User: My starting design is a nanobody against dihydroneopterin aldolase from Anaplasma phagocytophilum.

Target: MVFQLNIEDLVVFMCIGVYNWERIIKQKVYVSINVTYSSEQGGEFLDYDTFSQRIIELLTAKDYLLLEDAISDVISFIVLEHETTLACEVKIYKPVVSFLRDSKSISISAIWNKDR

Nanobody: QLQLVESGGGLVQPGGSLRLSCEASGFIYSINSNGWYRQAPGKQRELVAYIASSGIINYADSVKGRFTISRDNAKNTVYLQMNSLRPEDTAIYYCAKLGSDENGIFRLYWGKGTPVTVSS

Here is the predicted structure of the unmutated complex.
Amino acid sequence: MVFQLNIEDLVVFMCIGVYNWERIIKQKVYVSINVTYSSEQGGEFLDYDTFSQRIIELLTAKDYLLLEDAISDVISFIVLEHETTLACEVKIYKPVVSFLRDSKSISISAIWNKDR
Amino acid sequence: QLQLVESGGGLVQPGGSLRLSCEASGFIYSINSNGWYRQAPGKQRELVAYIASSGIINYADSVKGRFTISRDNAKNTVYLQMNSLRPEDTAIYYCAKLGSDENGIFRLYWGKGTPVTVSS
């Protein structure tokens, strides 16, 4: 059978960015994930609580400079640790803290498909 | 076209050691995570270890403390040092690489595998 796990706006308090304050102050970051995976009868399902906790742990295990690096680590966790994954889509966004800008957030998305 | 070539497999006695190498040839644009998998006869392929592009490393519980993954980016090579080998480590070992192509699309590449036999 084929299943989808959808996690919307998982909150992670993490260091992310290039500015000095971003390297020391944790920001409220949002992670959204859709994972398409296969599970045979009697097979394992992706457990939301365990899956979410692992993502939080990996994103807080180091201080990221770029959102690209953070999303790459999330994709690596999903694809390399869960070989039953058929496709995943990940979006990460953080608020923009700048009094000189009107923008509310910066986000990045990544898609992976088992294209064979 | 990215190609992965494993080497270093063979026959070894229990308690012995082997070092597997996986050399990548071809072009990769960015973001490289490397993994080692194994498949014993009649079993599903399983993750042994991976090293993310950021340097984060993960091991399967069955190999923790015995196996070490490492990477030499200058040589485009990833290694698996296997110590204290057991008969249940007998399998074909495959390396994998997750990276983005020139269009920013993530792709998973597989090597052909190198057999490891642990037998007394």

How does it sit on the target?

Model: Every structure and outcome here is a computational prediction, and none comes from an assay. Numbering is sequential along each chain, not by an antibody scheme.

The nanobody lies against a target helix. In CDR1, I31 rests on target S72 and S33 hydrogen-bonds to target S76. In CDR2, S54 hydrogen-bonds to target D73, and Y50 and N58 to target E81. CDR3 residues L98, F106 and L108 cover a hydrophobic patch around target I75, V79 and W112. Framework residues contribute too: Y37 hydrogen-bonds to the backbone of target L80, L47 touches target E81, and R45 forms a salt bridge with target E83.

User: Binder L108 leans on target W112. Is the L108F variant worth synthesizing for tighter binding?

Model: No, it is predicted to bind far worse. No reliable pose emerges, so I can only infer that the ring is too bulky here.

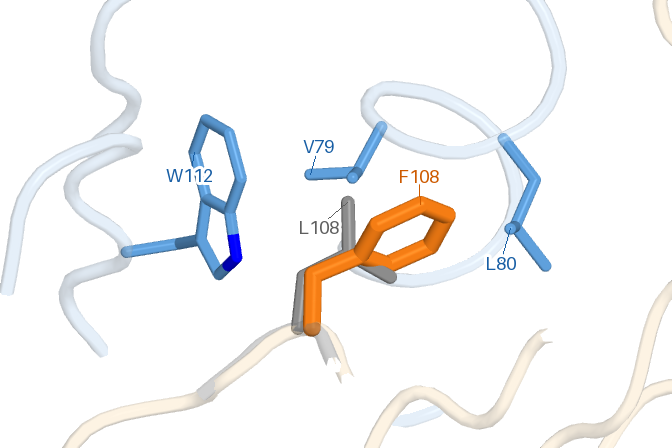
L108F near target V79, L80 and W112, with the old side chain gray, the new one orange and target residues blue. The close-ups each come from a single predicted structure, whose polar contacts are dashed; the description keeps to bonds found in a majority of the models.

User: Binder F106 touches target S72, I75, A110 and W112. Does F106R tend to improve or spoil binding?

Model: It tends to spoil predicted binding, and the pose becomes uncertain. A charged side chain probably suits this largely nonpolar patch poorly.

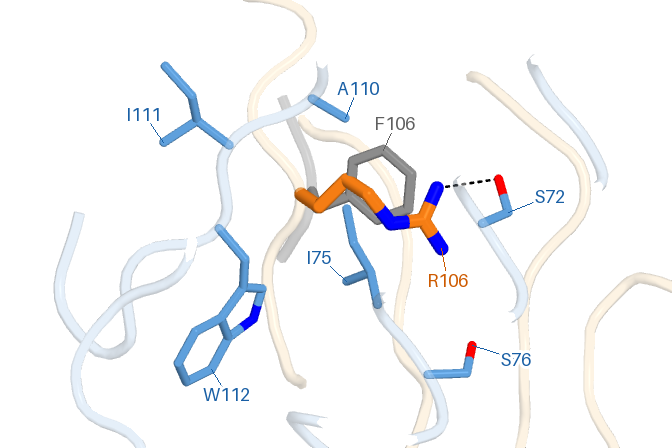
F106R near target S72, I75, A110 and W112.

User: Binder Y50 lies against target L80 and E81, hydrogen-bonding to the latter. How does Y50K alter recognition?

Model: Modelled recognition worsens sharply, with no dependable pose. Lysine could in principle pair with glutamate, but apparently cannot replace tyrosine's broad ring and well-placed hydroxyl.

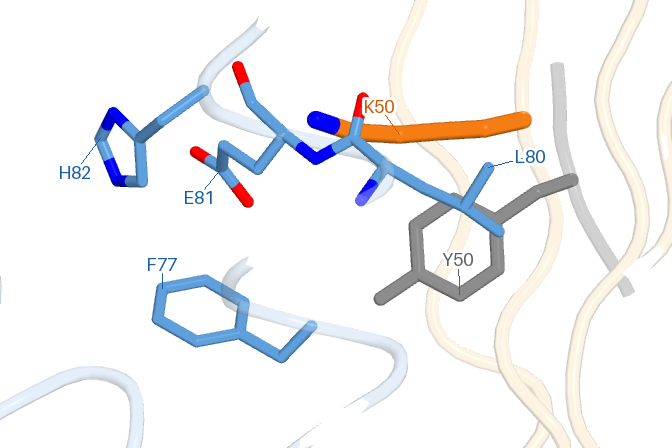
Y50K near target F77, L80 and E81.

User: Back at binder L108, beside target W112, is L108W worth making?

Model: No, binding is expected to be far weaker. The nanobody has no clear placement, perhaps because tryptophan, like phenylalanine, needs more room than leucine.

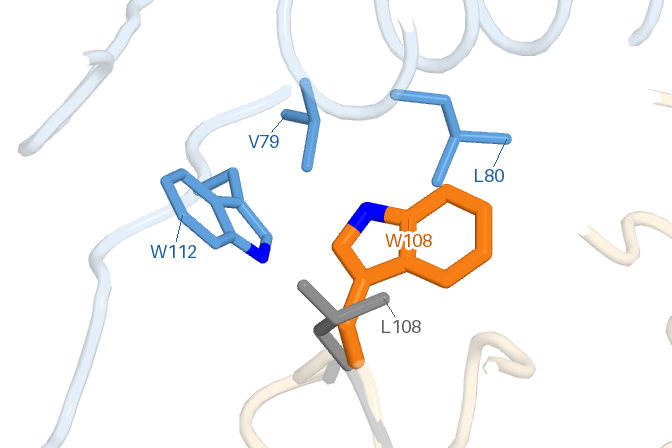
L108W laid onto the incumbent's pose, near target V79, L80 and W112.

User: Would L108Y, at that same contact with target W112, help or harm binding?

Model: It greatly harms predicted binding, again without a trustworthy pose. The added hydroxyl rescues nothing, which points to aromatic bulk as the shared problem.

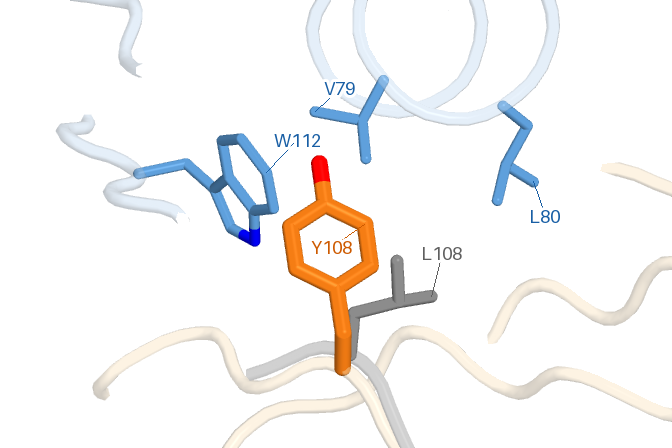
L108Y laid onto the incumbent's pose, near target V79, L80 and W112.

User: Binder A52 only grazes target D73. How does A52K change recognition?

Model: Computed recognition becomes much worse, and the pose is unresolved. Despite the nearby aspartate, lysine may be unable to place its charge favorably.

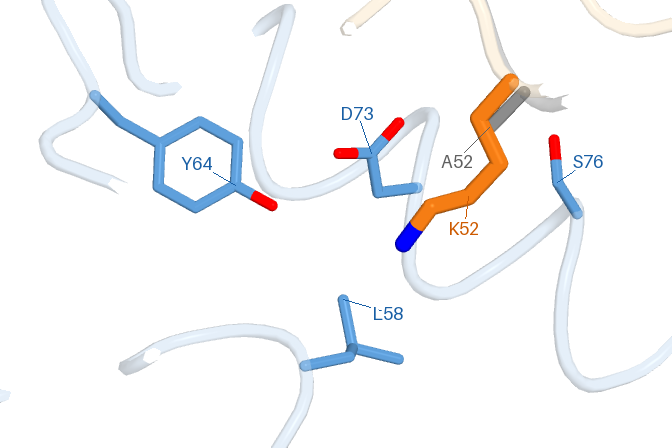
A52K laid onto the incumbent's pose, near target L58, Y64, D73 and S76.

User: Binder L98 nestles against target I75, S76 and V79. Is L98F worth synthesizing?

Model: No, predicted binding is far worse. There is no reliable pose to inspect, but a rigid ring may fit this helical surface less well than leucine.

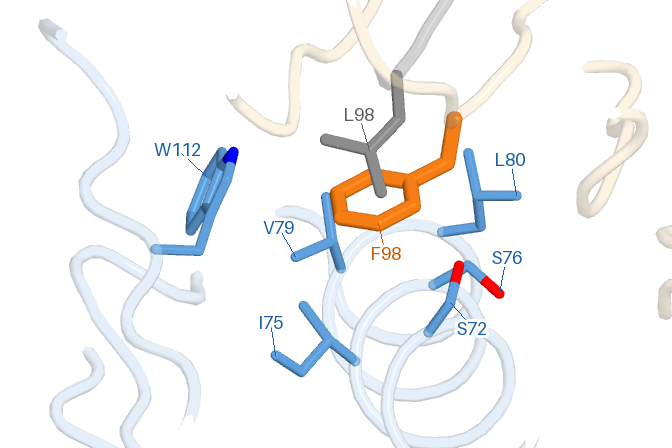
L98F near target I75, S76, V79 and W112.

User: Binder S33 hydrogen-bonds to target S76. Does S33N improve or spoil binding?

Model: It spoils modelled binding severely and leaves the placement uncertain. Asparagine can also form hydrogen bonds, so its greater size is the likelier difficulty.

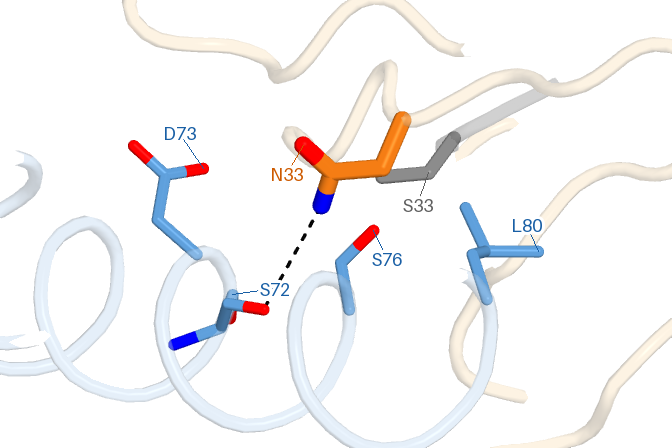
S33N near target D73, S76 and L80.

User: How does L98Y, replacing the binder leucine on target I75, S76 and V79, alter recognition?

Model: Predicted recognition worsens greatly, with no convincing pose. As with phenylalanine, the ring probably crowds the helix. The starting design remains the incumbent.

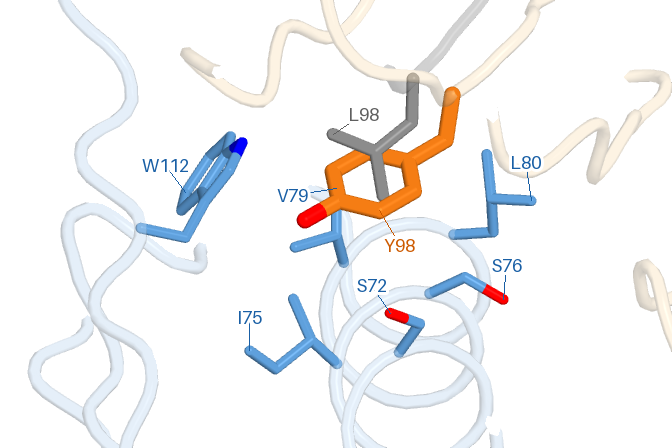
L98Y near target I75, S76, V79 and W112.

User: Binder I31 rests on target S72. Is I31D worth making?

Model: Yes, likely so: predicted binding improves, and this variant becomes the incumbent. D31 has no lasting target contact, but binder G104 gains a backbone-to-backbone hydrogen bond with target I111. The benefit may be indirect, through how the loops settle; contacts at D31 do not explain it.

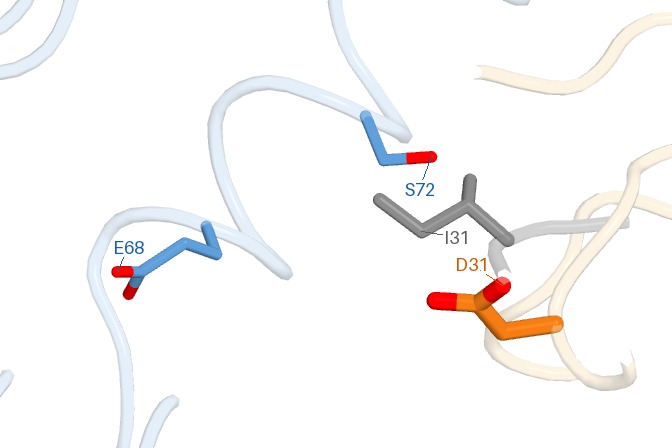
I31D near target E68 and S72.

User: With I31D carried forward, does A52L, at the binder alanine that brushes target D73, help or harm binding?

Model: It greatly helps computed binding, making I31D+A52L the incumbent. L52 packs against target D73 and S76, plausibly filling space that alanine leaves empty, without lysine's charge.

Elsewhere, binder Y50 gains a hydrogen bond to target R54, and binder L98 trades target I75 for W112. Binder W110 replaces Y37 against target E83, while binder N58 loses its hydrogen bond to target E81.

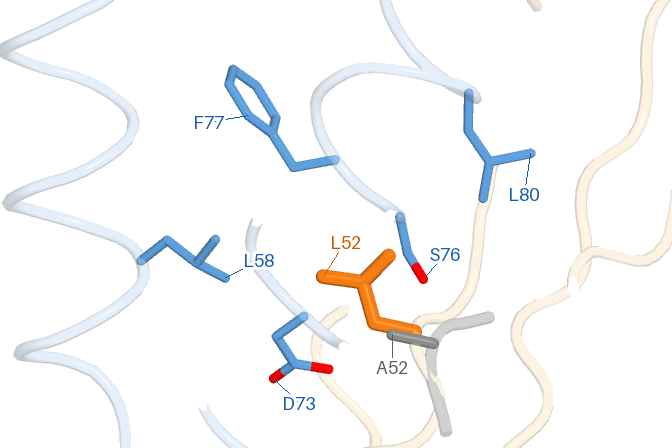
A52L near target L58, D73, S76 and F77.

User: How does S33A, removing the binder hydroxyl that bonds to target S76, affect recognition?

Model: Predicted recognition worsens, so serine stays. A33 touches target L80, and binder N32 and N58 gain hydrogen bonds to target S72 and E81 respectively, while binder L98 loses target W112. Together with S33N, this suggests the position needs both small size and a hydroxyl.

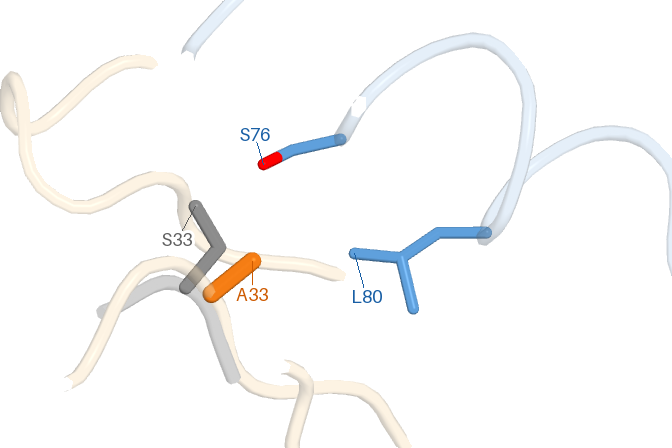
S33A near target S76 and L80.

User: In the incumbent, binder L108 only skims target V79, L80 and W112. Is L108V worth synthesizing?

Model: Probably not; modelled binding looks about the same, and the incumbent stands. V108 packs against target W112, while binder L98 exchanges that residue for target L80. Binder L52 reaches target L58, and binder N58 regains its bond to target E81. The position seems to tolerate a smaller aliphatic group much better than an aromatic one.

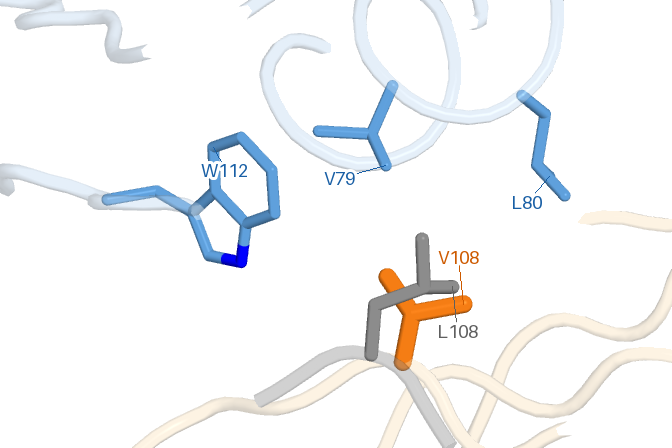
L108V near target V79, L80 and W112.

User: Binder I56 sits on target L58. Does I56W tend to improve or spoil binding?

Model: It seems to do neither in the predictions, so the mutation is not kept. W56 still meets target L58. Binder L52 adds contacts with target L58 and F77, and the backbone of binder S53 hydrogen-bonds to target D73. However, binder Y50 loses its bond to target R54, and binder L98 leaves target W112. These gains and losses may cancel.

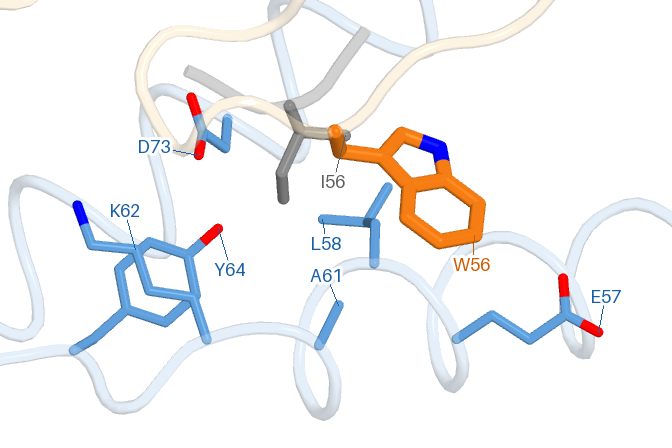
I56W near target L58, A61, K62 and Y64.

User: Binder F106 now covers target I75 and W112. How does F106M alter recognition?

Model: Computed recognition is essentially unchanged, and the incumbent stays. M106 keeps both contacts and adds a backbone hydrogen bond to target W112. Given the arginine result, hydrophobicity probably matters more here than aromaticity.

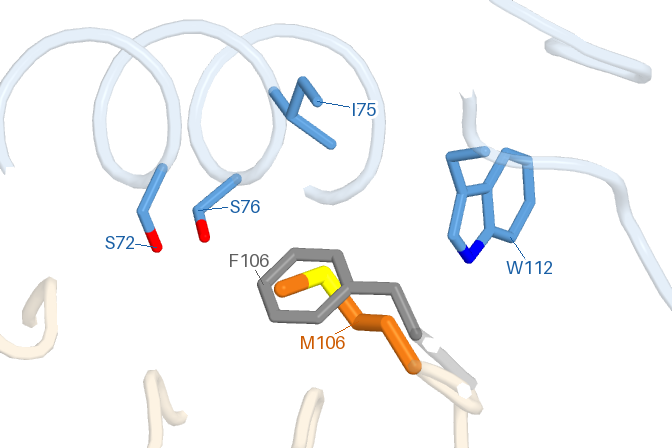
F106M near target I75, S76 and W112.

User: Binder I105 makes only glancing contact with target R116. Is I105L worth making?

Model: Probably not; expected binding is about the same. L105 holds no consistent target contact, so swapping these similar side chains likely matters little.

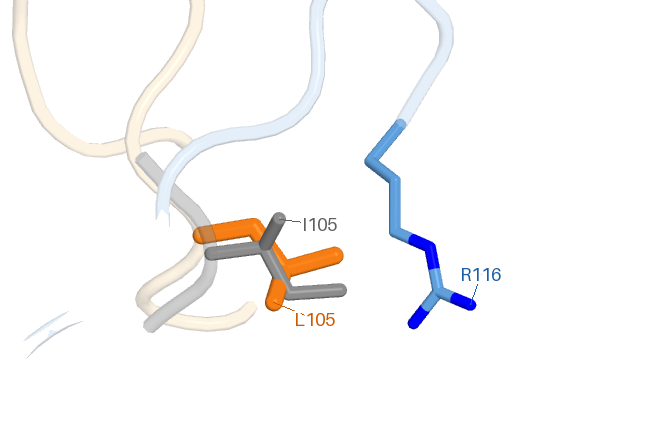
I105L near target R116.

User: Which design comes out best overall?

Model: The I31D+A52L variant, which is predicted to bind far better than the starting design and has a confidently modelled interface.

Its sequence: QLQLVESGGGLVQPGGSLRLSCEASGFIYSDNSNGWYRQAPGKQRELVAYILSSGIINYADSVKGRFTISRDNAKNTVYLQMNSLRPEDTAIYYCAKLGSDENGIFRLYWGKGTPVTVSS

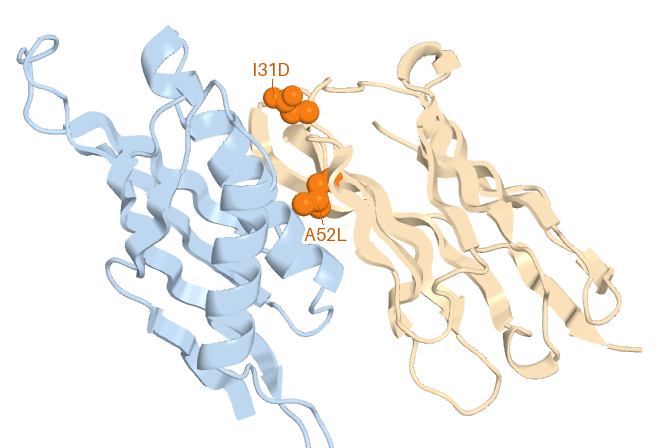
The whole final complex, with the target pale blue, the binder pale orange and the I31D+A52L side chains as orange spheres.

User: What does this target want from a binder?

Model: The predictions favor a close fit along the target helix, with binder L52 against target D73 and S76, and the small hydroxyl of binder S33 bonded to target S76. Around target I75, V79 and W112 they favor nonpolar binder residues: leucine at 98, phenylalanine or methionine at 106, and leucine or valine at 108. Aspartate is preferred to isoleucine at binder 31, apparently indirectly.

Polar contacts surround this packing. Binder Y50 supplies a ring against target L80 and hydrogen bonds to target R54 and E81. Binder S53 and S54 bond to target D73, and framework Y37, R45, L47 and W110 hold target L80, E81 and E83, though no variant tests those serines or framework residues.

The predictions argue against aromatics at binder 98 and 108, lysine at 50 or 52, arginine at 106, and asparagine or alanine at 33. Even beside the target's acidic residues, they favor a well-fitted shape over added positive charge.